Designing a minibinder against UPF0102 protein HY044_01295

The target, UPF0102 protein HY044_01295 from the Patescibacteria group, or possibly one domain of it: MKQENKLKGSKGENIARVYLQNKGYKIIDQNFENKFGELDLIMSKENTLIFIEVKLKTGDDFGSPEEMINSHKLRQIQNTGVSYLQKFPEIDNLYAQKQIDAVCIVLGPKGKVIRINHYENITF

The starting design, a minibinder of 70 residues: QEPLSDWEDLSEEQQELVSEAFRRIREELAARGDLSKRERSRLFARRMREFAAENGLALYKVVQFYLRAQ

The predicted pose of the binder on its target:
Amino acid sequence: MKQENKLKGSKGENIARVYLQNKGYKIIDQNFENKFGELDLIMSKENTLIFIEVKLKTGDDFGSPEEMINSHKLRQIQNTGVSYLQKFPEIDNLYAQKQIDAVCIVLGPKGKVIRINHYENITF
Amino acid sequence: QEPLSDWEDLSEEQQELVSEAFRRIREELAARGDLSKRERSRLFARRMREFAAENGLALYKVVQFYLRAQ
């Protein structure tokens, strides 16, 4: 109960949450999972409910965090999102619009944020 | 940096107020045998939004509490 009202997400999720809150997004839920998959962050802005996938890499990791977002992952998020809304139809009714976003983070030495990129309404 | 209060729960008094409101709304809608399940969910969402506005509560905090009380 207390955990659900206090964010204790991973470092990447905390960075993404703060970044998006500064852009006017409000946290609704976090770390939802079921047999179909996981939803990292669920946030709202105005009349839109946003399922946010967070990817984080350090400067000594090969590749970019964007490379970890593909059509299979997006479909998994879509299916899990539908499942979330079926479980909470009142939330479905509170937010007329739904979308999937990604937040990609690269950390440098000592955990400093090198970049954050927010990709809205990603589709495949 | 984000303000610390963005993740703070409703106060204990506010939680009790919201809990009682949810209970009352559910009882009222359950007594409406003429409503479908979809209609009940829609009306519950509307009542939730109205309750938040009437009591000066941020909607997203009421929604957070609703989700965690399930």

The site has two main parts: a strand carrying target K26, I27, I28 and D29, and a largely helical stretch from target F88 to Y95. Together they offer hydrophobic side chains, including I28, F88, I91 and L94, alongside the acidic E90 and polar N93. The binder's second helix meets the helical stretch, while its third helix reaches both parts.

All structures and binding outcomes here are computed predictions, and none is measured in an experiment. Each round alters the best design so far and is compared with it.

If we make Q64N and Q70H, do we lose predicted affinity? Binder Q64, in the third helix, hydrogen-bonds to the backbone of target I27, and Q70, at the binder's tail, rests on target F88. Yes, predicted affinity falls, and both changes are dropped.

Binder N64 bonds to the backbone of target I28 instead, H70 finds no lasting partner, and binder W7 loses its contact with target R17. The shorter amide may suit the strand less well, but the loss at the tail could matter as much.

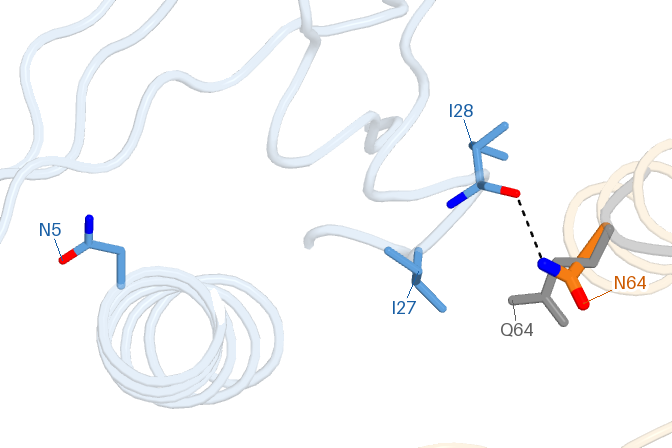
Q64N is shown near target N5, I27 and I28, with the old side chain in gray, the new one in orange and target residues in blue. Here and below, any dashes link polar atoms that lie close in one sampled model; only those that persist from model to model count as bonds in the text.

Is a variant with D9S, F44H and V63W predicted to bind worse than the best design so far? Binder D9 sits in a loop with no regular target contact, F44 in the second helix lies against target E90, and V63 in the third meets target I28. Yes, it is predicted to be far worse, and we set it aside.

The variant cannot be placed reliably on the target. Tryptophan may be too bulky for the space valine fills, though three simultaneous changes leave the cause open.

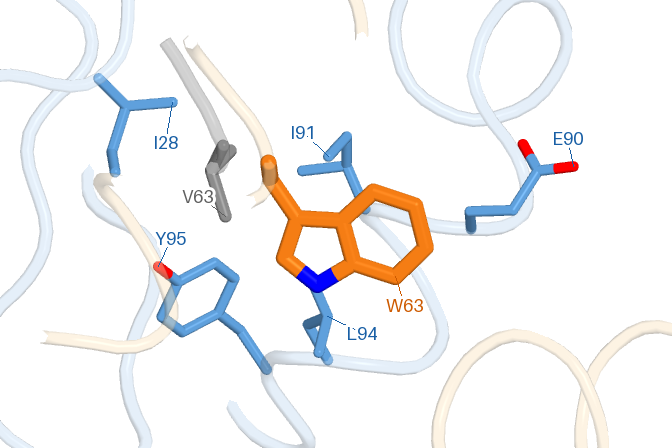
V63W is laid onto the earlier design's pose, among target I28, E90, I91, L94 and Y95.

How does predicted affinity respond to Y60H? Binder Y60, in the third helix, leans on target K26. Predicted affinity rises, and Y60H is carried forward.

Histidine touches the same lysine, so the contacts alone do not explain the gain. A smaller polar ring may fit more comfortably beside the strand.

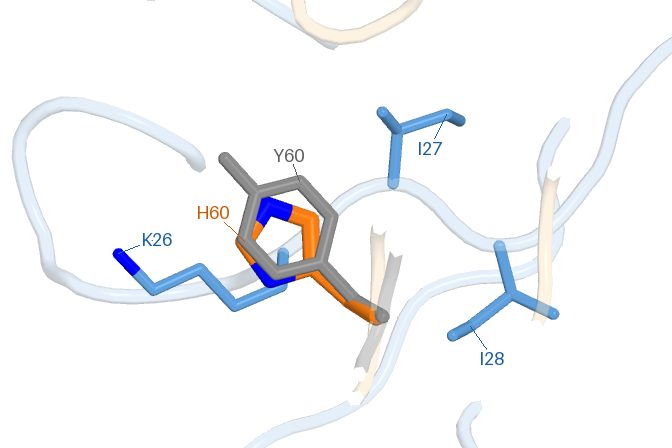
Y60H is shown beside target K26, I27 and I28.

What is the predicted binding outcome of Q70Y? The binder's terminal glutamine lies against target F88. The prediction is a reduction, so Q70 stays.

The tyrosine makes no stable contact with the target. Contacts appear elsewhere, between binder D6 and target Q21, binder W7 and target D29, and binder R49 and target L94, but they apparently do not compensate. Putting an aromatic ring near another does not ensure that they pair, especially at a chain end.

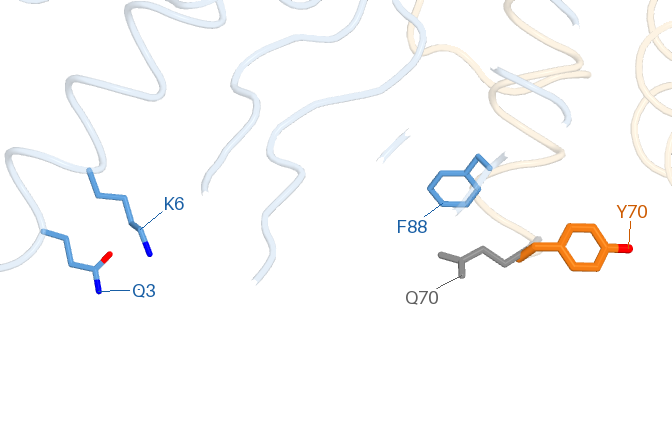
Q70Y is shown with target Q3, K6 and F88.

Would we regret ordering L43E with Y66F, going by predicted binding? Binder L43, in the second helix, has no consistent target partner. Binder Y66, in the third, both touches and hydrogen-bonds to target E90. No, predicted binding improves, and both changes join Y60H.

Binder F66 gives up the hydrogen bond and sits against target E90 and I91, while binder E43 stays out of the interface. The ring's nonpolar contact may be worth more than the hydroxyl's bond. Glutamate could also suit the binder's surface better than leucine, so neither change can claim the gain alone.

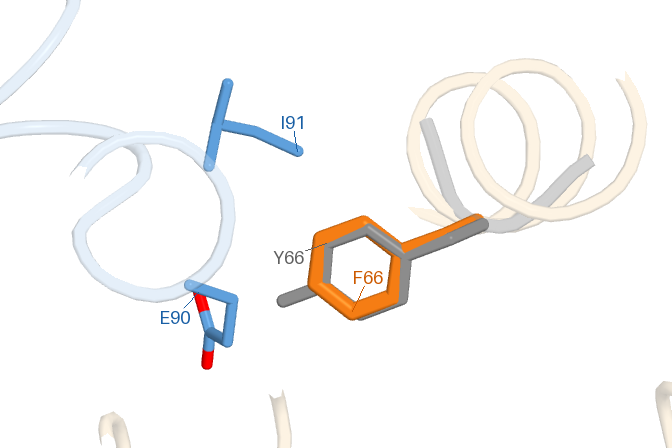
Y66F is shown beside target E90 and I91.

Can F44H on its own out-bind the best design so far in the prediction? The binder's phenylalanine presses against target E90. No, it is expected to fall short, and we keep F44.

Histidine still reaches target E90. With the partner unchanged, a plausible reading is that the larger, less polar phenyl ring better covers the carbon portion of that glutamate, or better supports the binder's own helices.

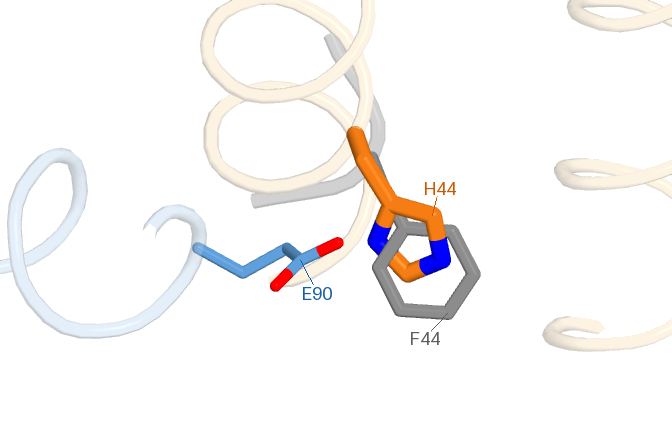
F44H is shown next to target E90.

Do we give up predicted affinity by making A45D? Binder A45, in the second helix, nestles among target E90, N93 and L94. Yes, predicted affinity falls sharply, and alanine remains.

No dependable bound arrangement emerges. Aspartate probably brings both excess bulk and a negative charge into a tight spot, between an acidic target residue and a hydrophobic one.

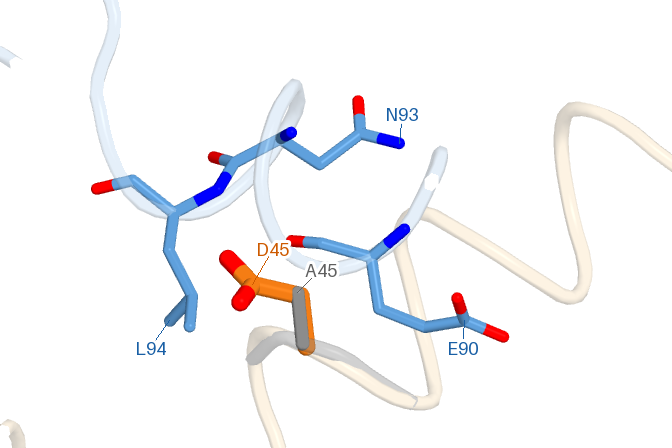
A45D is overlaid on the earlier design's pose, with target E90, N93 and L94.

Is the R49V variant a weaker binder in the prediction than the best design so far? Binder R49 reaches from the second helix to hydrogen-bond with the backbone of target L94. Yes, it is computed to be much weaker, and it is discarded.

The binder adopts a different pose, in which V49 only grazes target I28, I91 and L94. Valine's short side chain cannot donate a hydrogen bond, which suggests that the arginine's bond helps set the binder's position.

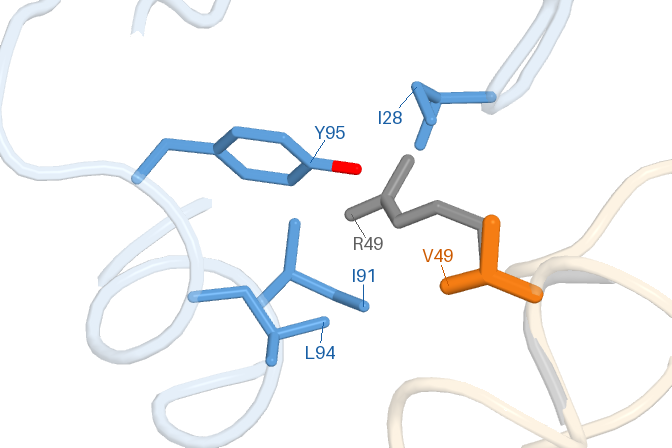
R49V is shown with the old binder laid onto the new pose, near target I28, I91, L94 and Y95.

What happens to predicted affinity with E27A and M48L? Binder E27, in the first helix, has no sustained contact with the target, and binder M48, in the second, just brushes target L94. Predicted affinity drops steeply, so the pair is not kept.

Binder A27 remains off the interface and L48 brushes the same target leucine, so the contacts do not account for the loss. Branched leucine might pack less well than flexible methionine, but this round cannot separate the two changes.

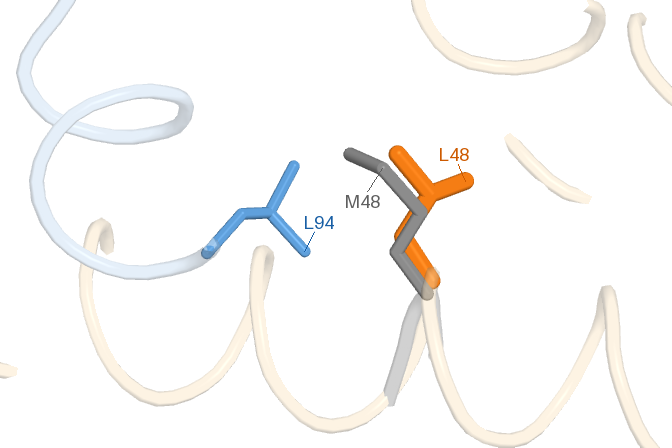
M48L is shown beside target L94.

What does H60F do to modelled binding? Binder H60 rests against target K26. It brings a predicted reduction, and histidine keeps its place.

Phenylalanine also contacts target K26. Both tyrosine and phenylalanine now trail histidine here, so the tyrosine hydroxyl is unlikely to be the main problem. Histidine's smaller size or its ring nitrogens may make the difference.

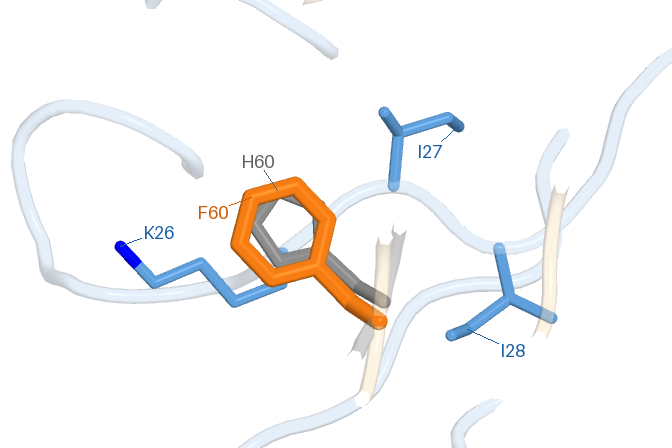
H60F is shown with target K26, I27 and I28.

Is F44W with L59R an order we would regret, as far as binding goes? Binder F44 contacts target E90, and binder L59, in the third helix, lightly touches target Y95. Probably, since predicted binding gets far worse. Neither change is retained.

The variant has no trustworthy placement from which to read contacts. Tryptophan could crowd the interface, or arginine could put a charge where the binder needs a hydrophobic residue, and either might be enough.

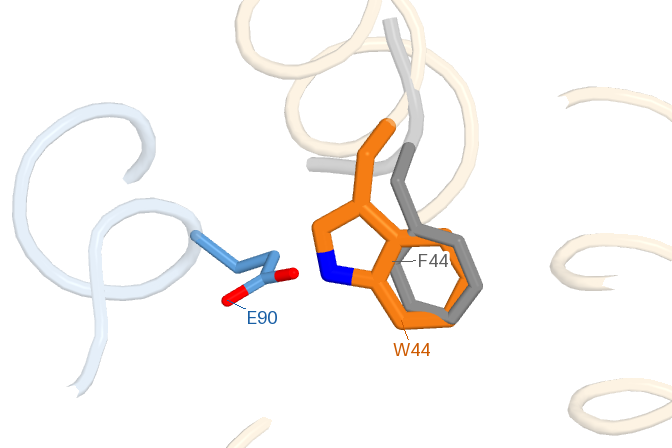
F44W is superimposed on the earlier design's pose, beside target E90.

Can Q70Y beat the best design so far, now that L43E and Y66F are in place? Binder Q70 still sits against target F88. No, its predicted binding falls short again, and the change is left out.

This time the tyrosine does meet target F88, and it hydrogen-bonds to the backbone of target K87, but the binder shifts. That movement may cost more across the interface than the new bond supplies.

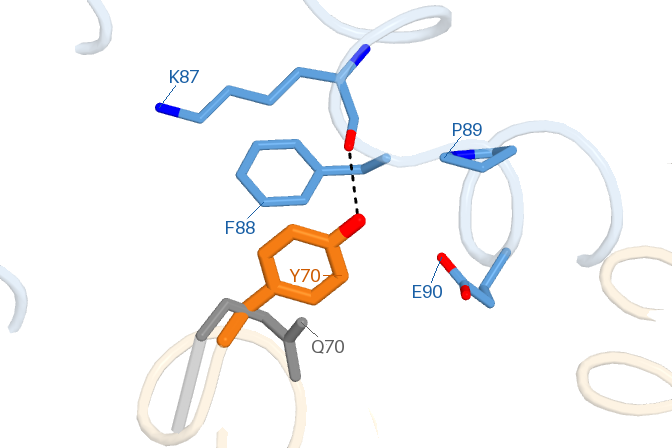
Q70Y is shown with target K87, F88, P89 and E90.

If we make Q70H alone, does it cost predicted affinity? The contact in question is again that of binder Q70 with target F88. Yes, predicted affinity falls, and glutamine is retained.

Histidine preserves the contact, leaving no obvious structural cause. Since both rings tried here fare worse, a flexible amide may simply suit the binder's tail better.

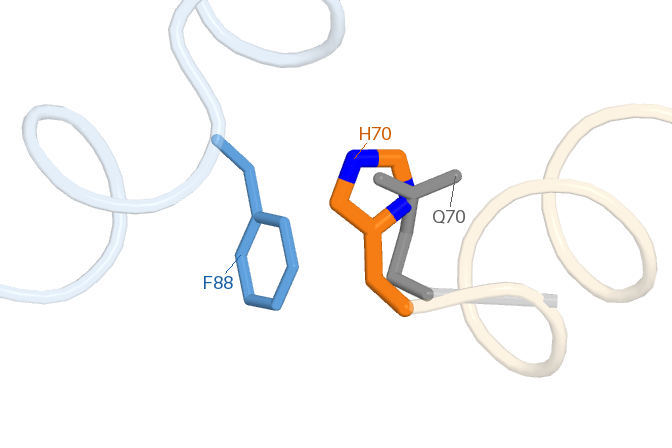
Q70H is shown next to target F88.

Is the R49M variant expected to bind less well than the best design so far? Binder R49 supplies the hydrogen bond to the backbone of target L94. Yes, it is predicted to bind far less well, and arginine stays.

The prediction settles on no convincing complex. Methionine offers much of arginine's length without its charge or hydrogen-bond donors. Taken with R49V, this suggests that the position needs the polar tip and that reach alone is insufficient.

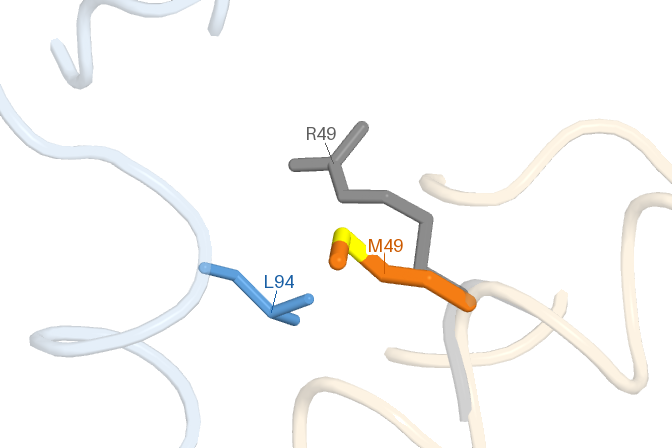
R49M is laid onto the earlier design's pose, beside target L94.

Where does F44A leave predicted affinity? The ring of binder F44 lies along target E90. Predicted affinity falls a long way, so F44 is kept.

Alanine still touches target E90, but the binder moves from its earlier position. The ring likely fills space that holds the second helix at the proper angle, which would fit the milder loss with histidine, itself a ring.

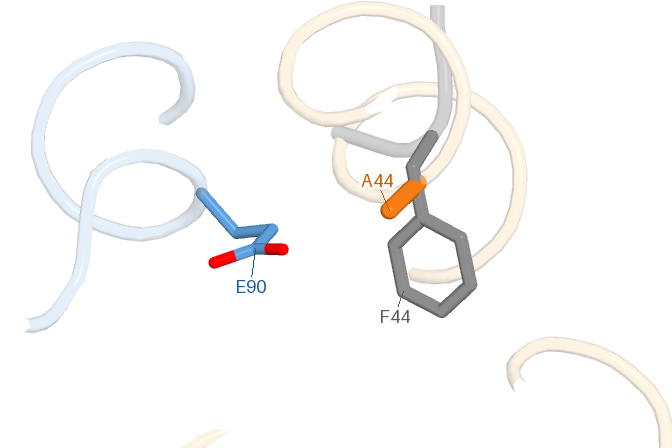
F44A is shown with target E90.

What is the predicted binding outcome of W7S, E27A and S41A together? Binder W7, in the opening loop, now touches target Q21, binder E27 has no regular target partner, and binder S41, in the second helix, meets target P89. The prediction is an improvement, and all three changes are adopted.

Binder S7 and A27 make no lasting target contact, while A41 lies against both target P89 and E90. A methyl group may suit the proline's nonpolar ring better than a hydroxyl does, though no variant isolates that effect. The presence of E27A here also makes M48L the likelier cause of the earlier paired loss, without proving it.

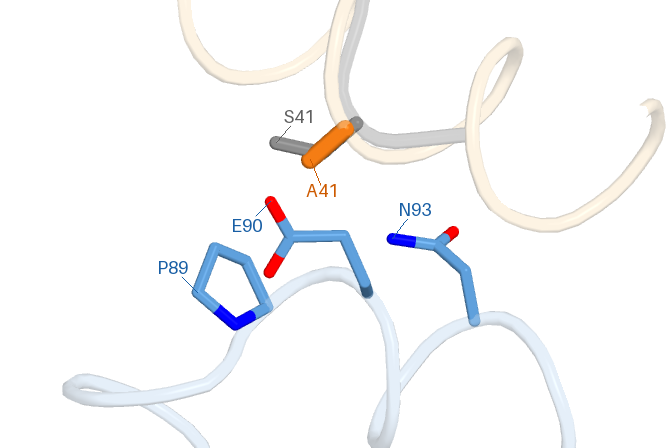
S41A is shown near target P89, E90 and N93.

The best design overall carries W7S, E27A, S41A, L43E, Y60H and Y66F: QEPLSDSEDLSEEQQELVSEAFRRIRAELAARGDLSKRERAREFARRMREFAAENGLALHKVVQFFLRAQ

It is predicted to bind far better than the starting design, and its interface is modelled with confidence. That interface also includes a salt bridge from binder E8 to target K26, and binder M48 now sits firmly against target L94.

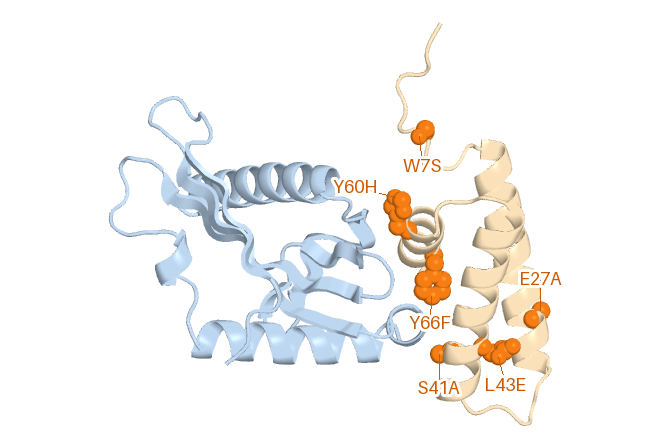
The whole final complex is shown with the target in pale blue, the binder in pale orange and the side chains that differ from the start as orange spheres.

Against the target's helical stretch, the predictions favor a binder with a small alanine at 45, phenylalanine at 44 against target E90, and arginine at 49 bonding to the backbone of target L94. Alanine at binder position 41, methionine at 48 and phenylalanine at 66 complete this largely nonpolar face, although their support comes only from combined changes. Along the strand, the predictions favor binder H60 beside target K26. The best design also keeps binder V63 and L67 against target I28, and binder Q64 bonded to the backbone of target I27. At the binder's tail, glutamine is preferred beside target F88.

The predictions argue against an acidic side chain at binder position 45, hydrophobic replacements at 49, smaller side chains at 44, tyrosine or phenylalanine at 60, and rings at 70. Tryptophan at 44 or 63 is also suspect, though each appears only alongside other changes. Overall, they favor side chains that fit snugly and preserve the binder's pose over those that add a contact while moving it.